# Tuning a minibinder against an OmpA-like domain

The target was an OmpA-like domain-containing protein from Alphaproteobacteria, possibly one domain of it: MFFNWDRSDITPEAASVLNNAISAYQNCGNASVMLAGYTDRSGTVQYNLGLAARRNASVRQYMTGRGIPDARISSEAFGEANPRVPTADGVRELQNRRVEITYGPGSGM

The starting design was a 67-residue minibinder: MVEVKFKSRRLSSLFLEKLNEYYGDEPVEIYLIRDKFSGNQYVILNKEFDFEEFEKKVEEIVKEVLN

Computed backbone of the complex, before any changes:
Amino acid sequence: MFFNWDRSDITPEAASVLNNAISAYQNCGNASVMLAGYTDRSGTVQYNLGLAARRNASVRQYMTGRGIPDARISSEAFGEANPRVPTADGVRELQNRRVEITYGPGSGM
Amino acid sequence: MVEVKFKSRRLSSLFLEKLNEYYGDEPVEIYLIRDKFSGNQYVILNKEFDFEEFEKKVEEIVKEVLN
Repeated sequence: MFFNWDRSDITPEAASVLNNAISAYQNCGNASVMLAGYTDRSGTVQYNLGLAARRNASVRQYMTGRGIPDARISSEAFGEANPRVPTADGVRELQNRRVEITYGPGSGM
Repeated sequence: MVEVKFKSRRLSSLFLEKLNEYYGDEPVEIYLIRDKFSGNQYVILNKEFDFEEFEKKVEEIVKEVLN
């Protein structure tokens, strides 16, 4: 079973985790969701900003399609900034190539 | 796509560190979900090619991290 994030096709397994965020919003009614797109430093800064922004947009579109108001979703594309694991320039690091999705108390910047 | 749940950031970080030893140069998509209500961390991974082998290795690494 495969998830294709950039085409907005969500597998049932991937959807279950995103649905936890949606359910928490619906149950609380005031929860906010933060999306933060990151990359490692193996690409250019501009390329990595674009990649992070595209990933954030796909997740936002999925969530708004499931009833989370767009106004409750904050997103920022950091690209290679704010690494989870600091590295030298050009270094590949899996922990930095991620999208972070945070929900719950205090998540709405 | 494969989903792994960890109860702490320390465990999810150790898992990703070990995963990087095998797949750091490969196109792996990673989504980290932090649920502040429960404190749980979810790691969602996708790999376009050789997914069956990838899923099996992920399972092995999870066992290593939790032991």

The site centered on the target strand running from R98 to G104. Just before it lay R92, E93, L94, Q95 and R97, with R84 nearby. Another part of the site held the target's aromatic F2, F3 and W5 and its helical E13, A14 and V17.

All structures here were generated by models, and their effects on binding were computed, not measured. Each round applied one or more swaps to the best design so far, called the baseline.

## The binder's first helix and its neighbors

Round 1 combined R9D and S12V in the binder's first helix with G24V in the following loop. The old residues had no assignable partners, because the starting design could not be placed reliably on the target. The trio was computed to be favorable and became the baseline. D9 formed a salt bridge with target R84, which V12 grazed. V24 rested against target R92 and E93, and its backbone hydrogen-bonded to target R97. Reversing a positive charge near an arginine plausibly helped, but no swap could be credited alone.

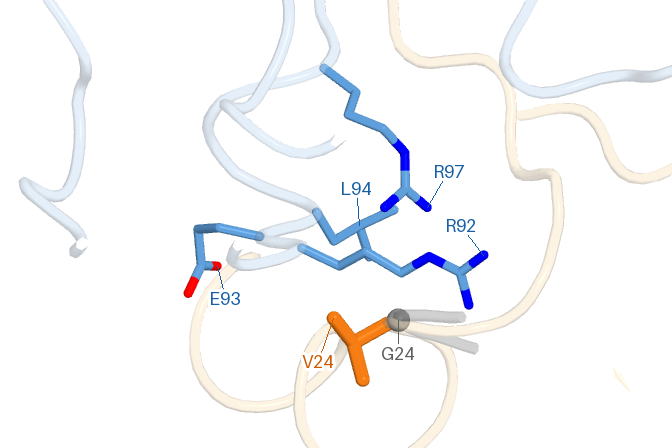
G24V is shown with the old residue in gray, the new side chain in orange and target R92, E93, L94 and R97 in blue. Throughout, dashed lines are the polar contacts of just the one model drawn; the text counts only contacts that most of the models share.

Round 2 made the swap Y23K in the same helix, where the tyrosine only brushed target L94 and R97. The modelled interaction got much weaker, and the baseline stayed. The variant had no dependable docking position. Such light contacts hardly explained the loss, so the ring may have supported the binder's own fold.

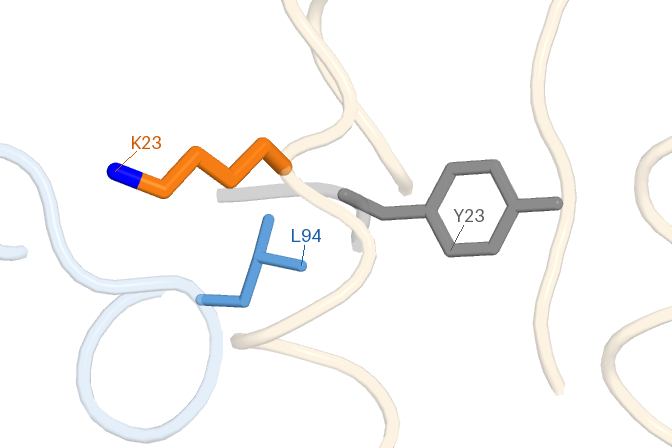
Y23K is shown beside target L94.

Round 3 paired V12E with I30E. V12 had grazed target R84, while I30, in the binder's second strand, lay against target L94 and R98 and paired its backbone with target V99. The variant badly underperformed in silico and was dropped. No reliable complex emerged. Burying a carboxylate where isoleucine had met leucine was a likely cost, although V12E could have contributed.

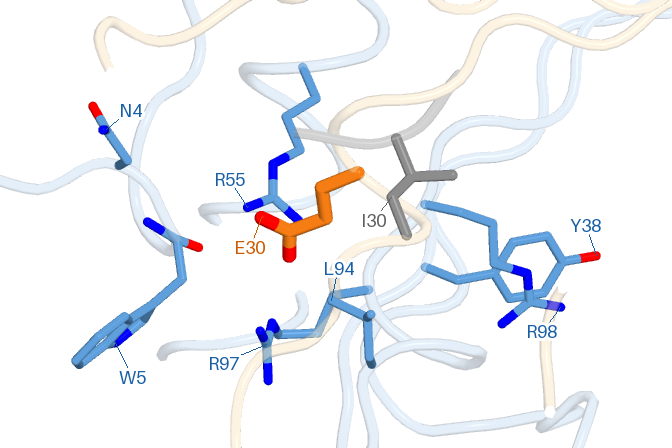
I30E is overlaid on the earlier design's pose, among target residues including W5, L94, R97 and R98.

## The binder's strands and adjoining positions

Round 4 introduced E3V in the first strand, where glutamate had no consistent partner. This design was expected to be a stronger binder and was carried forward. V3 nestled against target E13, A14 and V17. A small hydrophobic side chain probably suited that helix face better than an acid approaching another acid.

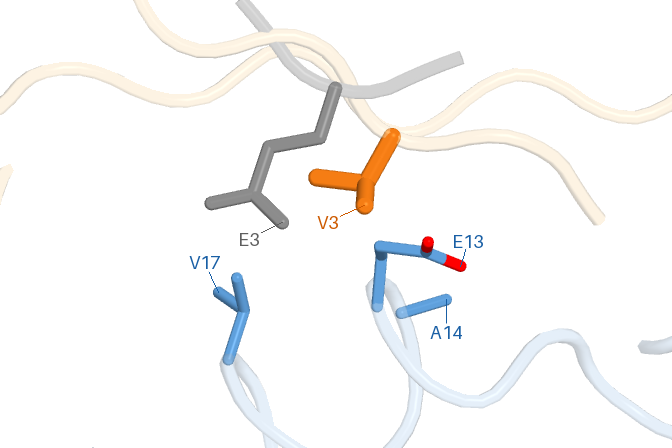
E3V is shown with target E13, A14 and V17.

Round 5 tried V12S and R34H. V12 still skimmed target R84. R34, in the second strand, made backbone hydrogen bonds with target I101 and Y103, leaned on target T102 and formed a salt bridge with target E100, but also sat near positively charged target R84. The modelled interaction was essentially unchanged, so neither swap was kept. H34 preserved the backbone bonds and packing and hydrogen-bonded to target E100, while S12 had no lasting contact. Binder M1 left target I10, and binder V3 left target V17. Relief of charge repulsion may have offset these losses.

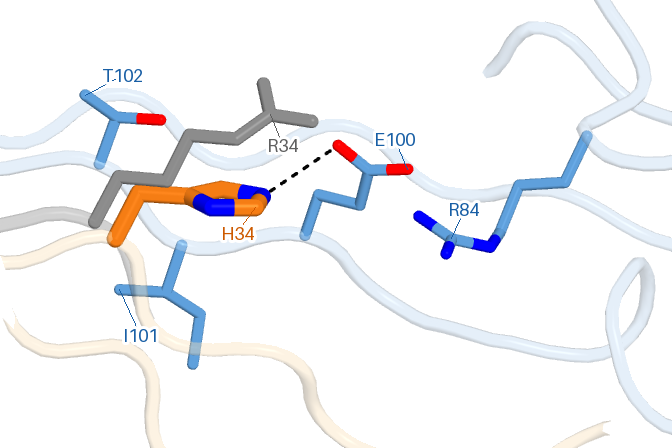
R34H is shown with target R84, E100, I101 and T102.

Round 6 tested R34K alone, replacing the same arginine near target E100 and R84. It was computed to be neutral, and the baseline held. K34 retained only the backbone bonds to target I101 and Y103, suggesting that strand pairing mattered more here than the salt bridge.

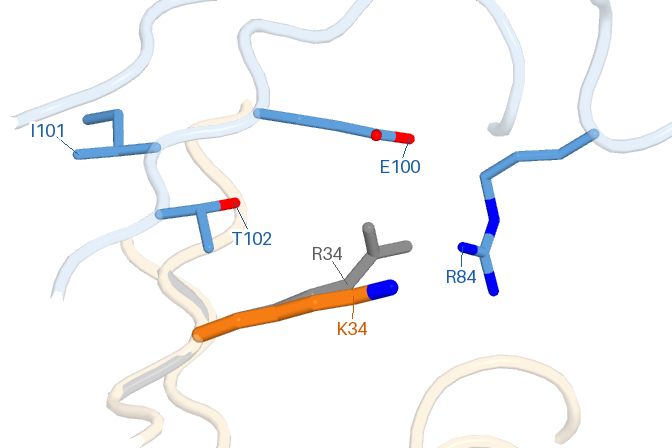
R34K is shown near target R84, E100, I101 and T102.

Round 7 combined N20M, V24A and I33A. Helical N20 had touched target L94 and hydrogen-bonded to its backbone. V24 had contacted target R92 and R97, and I33, in the second strand, had rested on target I101 and Y103. The set was computed to be strongly unfavorable and was discarded. The variant could not be docked with confidence. Losing a polar anchor while trimming two hydrophobic side chains probably removed too much support.

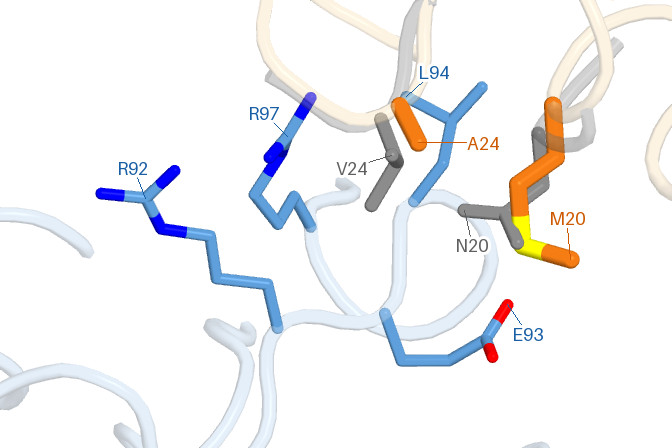
V24A and N20M are shown with target R92, E93, L94 and R97.

Round 8 repeated Y23K, now on the baseline carrying V3, with Y23 still at the fringe of target L94 and R97. Again the design was expected to be a much weaker binder, and it was not kept. Its placement was uncertain, so the added packing at V3 apparently could not compensate.

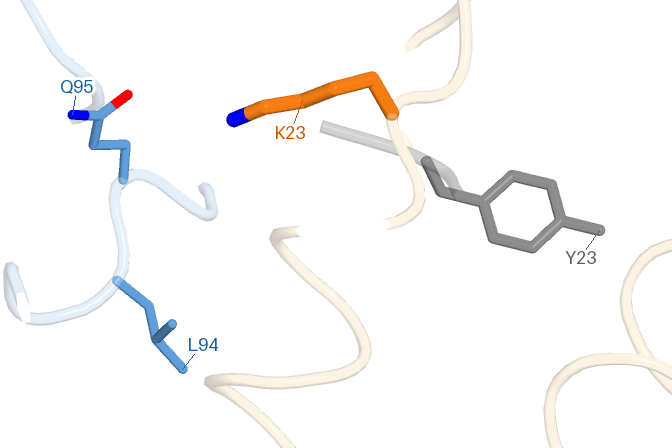
Y23K is shown with target L94 and Q95.

## The second strand and its flanking loops

Round 9 brought together D25S, E29Q and F37K. Loop residue D25 had formed a salt bridge with target R92, and strand residue E29 had touched target F2. F37, in the loop beyond the strand, had covered target A24, C28, Y103, G104 and P105. The modelled interaction got weaker, leaving the baseline in place. S25 hydrogen-bonded to target R92 and Q29 met target F3, but K37 only skimmed target Y103 and P105. The lost ion pair and lost aromatic packing were both plausible causes.

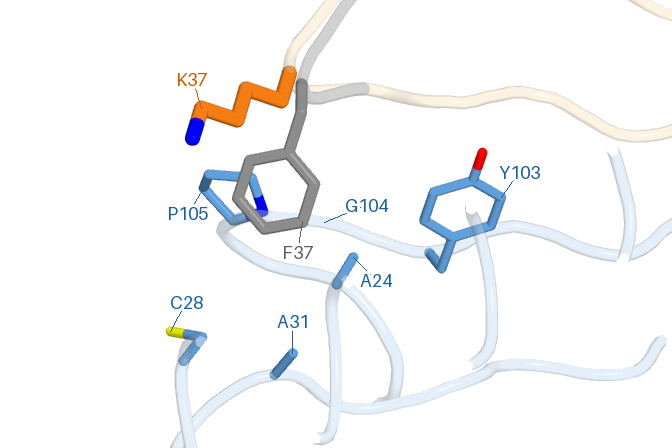
F37K is shown with target A24, C28, A31, Y103, G104 and P105.

Round 10 applied D25F and E29D to the acids contacting target R92 and F2, respectively. The pair underperformed in silico and was set aside. F25 lay against target R92 without balancing its charge, and the shorter D29 held no steady contact. Charge at binder position 25, reach at position 29, or both seemed to matter.

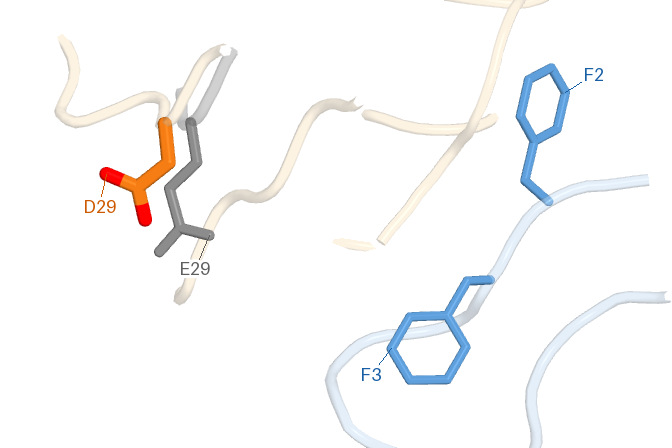
E29D is shown with target F2 and F3.

Round 11 made the swap R34L, removing the charge beside target E100 and R84. The design performed about as well as the baseline in silico and was not adopted. L34 kept the backbone pairing and the contact with target T102. With histidine, lysine and leucine all tolerated, arginine's attraction and repulsion may have roughly cancelled.

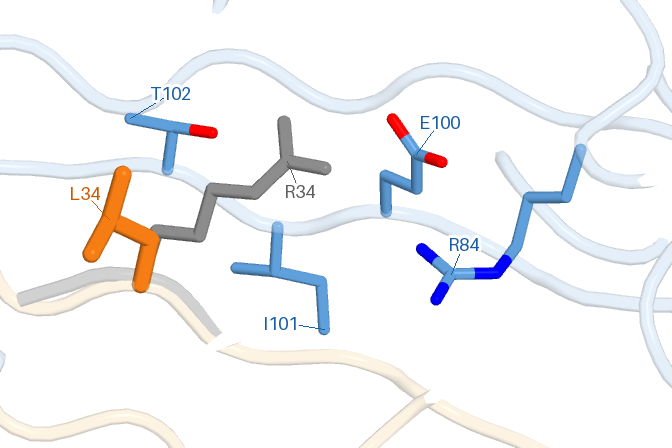
R34L is shown with target R84, E100, I101 and T102.

Round 12 combined R34L with L19F and D25G. R34 had its usual partners around target E100, helical L19 had rested on target L94, and D25 had paired with target R92. The combination was computed to be highly unfavorable and was dropped. It yielded no trustworthy pose. Since R34L alone had been neutral, the likelier causes were crowding by phenylalanine or a loop left floppier and without its salt bridge by glycine.

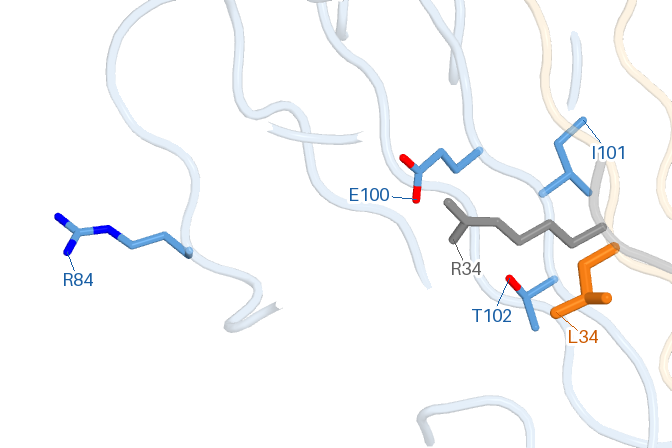
R34L is shown beside target R84, E100, I101 and T102.

Round 13 tried K36E and N46Y. Loop residue K36 had lain along target T102 through P105, pairing its backbone with target Y103, while N46, in the third strand, had brushed target F3. The modelled interaction got stronger, and both swaps entered the baseline. E36 kept the backbone bond and the contact with target T102, whereas Y46 had no steady partner. Elsewhere, binder E29 gained a salt bridge with target R55, and binder I33 reached target V17. The swapped residues' own contacts did not explain the gain, which may have reflected a small shift in seating.

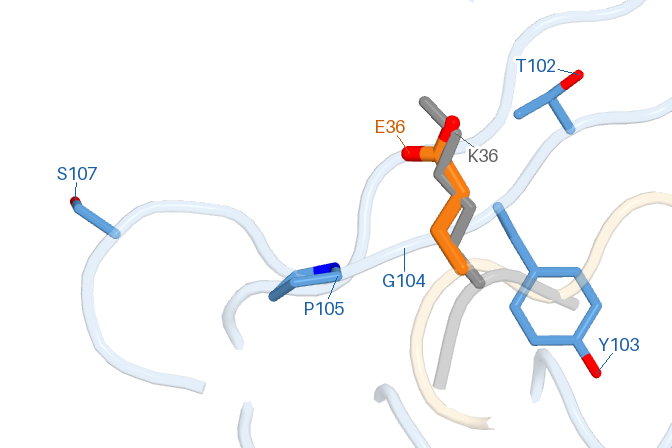
K36E is shown with target T102, Y103, G104, P105 and S107.

## Along the target's strand and its surroundings

Round 14 combined D9K, N20E and D25N. D9 and D25 had formed salt bridges with target R84 and R92, respectively, and N20 had hydrogen-bonded to the backbone of target L94. The result was expected to be a far weaker binder and was rejected. K9 had no stable partner, and N25 scarcely reached target R92. E20 still touched target L94 but lost the hydrogen bond and sat near acidic target E93. Binder L32 also left target R84. All three swaps worsened the charge match, which probably accounted for the drop.

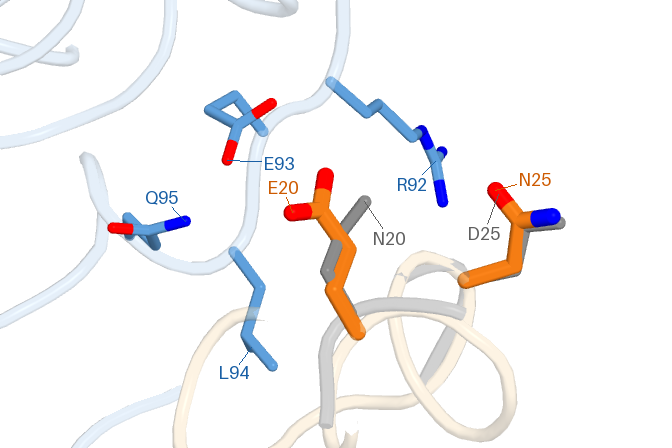
N20E and D25N are shown with target R92, E93, L94 and Q95.

Round 15 paired E29L with I33Y. E29 had touched target F2 and F3 while pairing with target R55, and I33 had sat among target V17, I101 and Y103. The modelled interaction got much weaker, so the baseline remained. L29 merely leaned on target R55, and Y33 reached target A21 but left target Y103. Binder R34 lost its backbone bond to target I101 and its contact with target T102, and binder V28 left target L94. The bulky ring may have pried the strands apart, though the missing salt bridge could also have mattered.

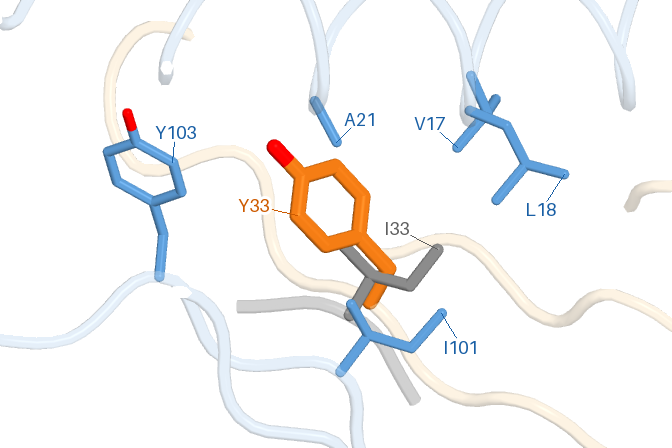
I33Y is shown with target V17, L18, A21, I101 and Y103.

Round 16 tested F37Y, at a ring that rested on target A24, A31, Y103, G104 and P105. The computed effect was negligible, and phenylalanine stayed. Y37 kept those partners and added target C28, while binder V28 lost its packing against target L94. Either aromatic ring apparently served this patch.

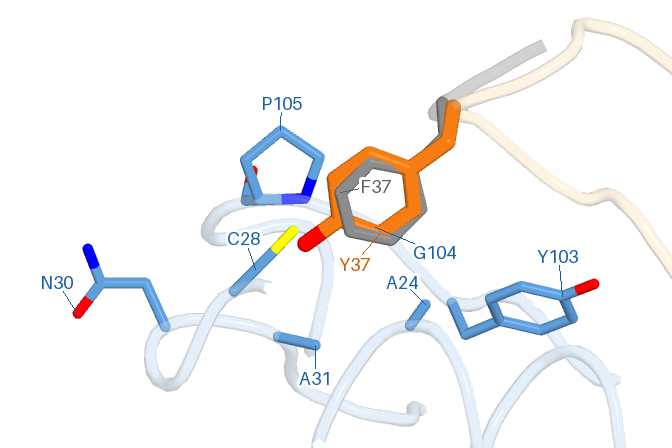
F37Y is shown with target A24, C28, N30, A31, Y103, G104 and P105.

Round 17 introduced E26Y and I33V. The backbone of loop residue E26 had hydrogen-bonded to target R97, and I33 still met target V17, I101 and Y103. The pair outperformed the baseline in silico and replaced it. Both new residues kept those contacts, and binder V28 loosened from target L94, so the contacts offered no clear explanation. Valine may have fitted the paired strands more easily, or the loop may have benefited from one less acid.

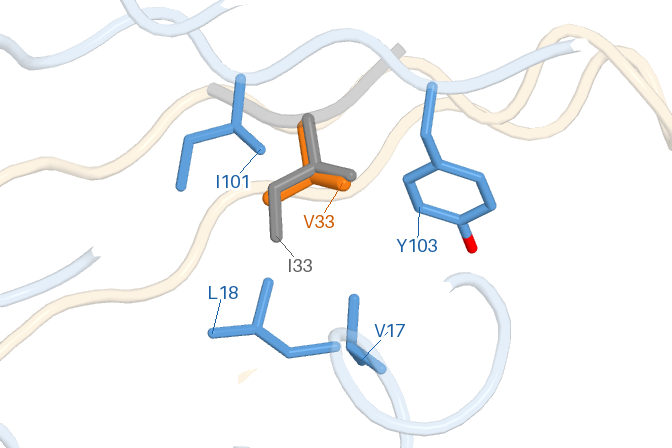
I33V is shown with target V17, L18, I101 and Y103.

Round 18 made the swap V28D in the loop before the second strand, where valine lightly touched target L94 and R97. It was computed to be strongly unfavorable and was not retained. D28 lay against target M1, binder Y26 and P27 met target L94, and binder E29 hydrogen-bonded to the backbone of target F3. However, binder N20 lost its hydrogen bond to target L94, and binder V24 left target R92 and E93. The new charge seemed to rearrange the loop at the expense of more useful contacts.

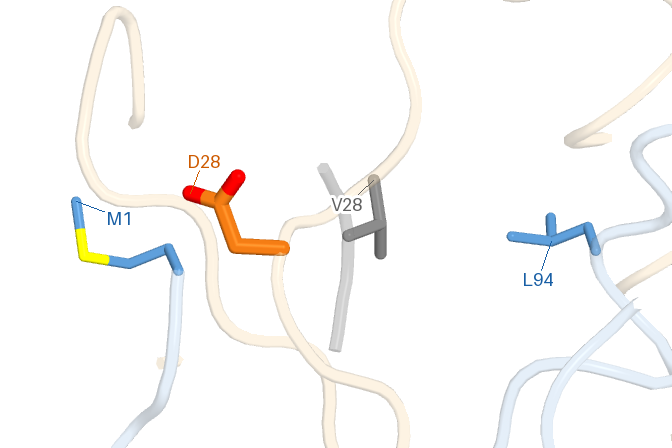
V28D is shown with target M1 and L94.

## The whole interface

The best design came from round 17 and was expected to be a far stronger binder than the start: MVVVKFKSDRLVSLFLEKLNEYYVDYPVEIYLVRDEFSGNQYVILYKEFDFEEFEKKVEEIVKEVLN

It carried E3V, R9D, S12V, G24V, E26Y, I33V, K36E and N46Y, and its interface was predicted with confidence.

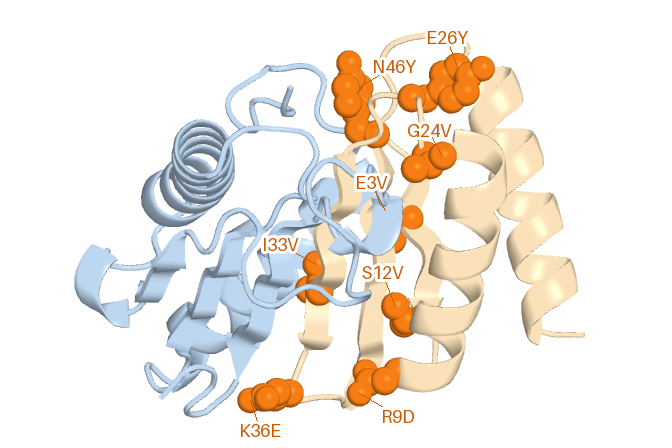
The final complex is shown with the target in pale blue, the binder in pale orange and side chains that differ from the start as orange spheres.

The predictions favored a binder that paired its backbone with target V99, I101 and Y103, here through binder positions 30, 32, 34 and 36. Hydrophobic side chains surrounded that pairing: binder I30 against target L94, a compact valine or isoleucine at 33, valine at 3 on the target helix, and an aromatic ring at 37 near target P105. Binder Y31, never swapped, contacted target F3, W5, V59, V99 and I101. Position 34 tolerated varied side chains.

Around this core, the predictions favored acids at binder positions 25 and 29, facing target R92 and R55, and asparagine at 20 for the backbone of target L94. An acid at 9 also accompanied the better designs, although its salt bridge with target R84 was not among the final contacts. The clearest things to avoid were lysine at binder position 23 and aspartate at 28, even though the residues they replaced made little contact with the target. Combined swaps also cautioned, less conclusively, against a positive charge at 9 or 37, an acid at 20 or 30, and a bulky ring at 33.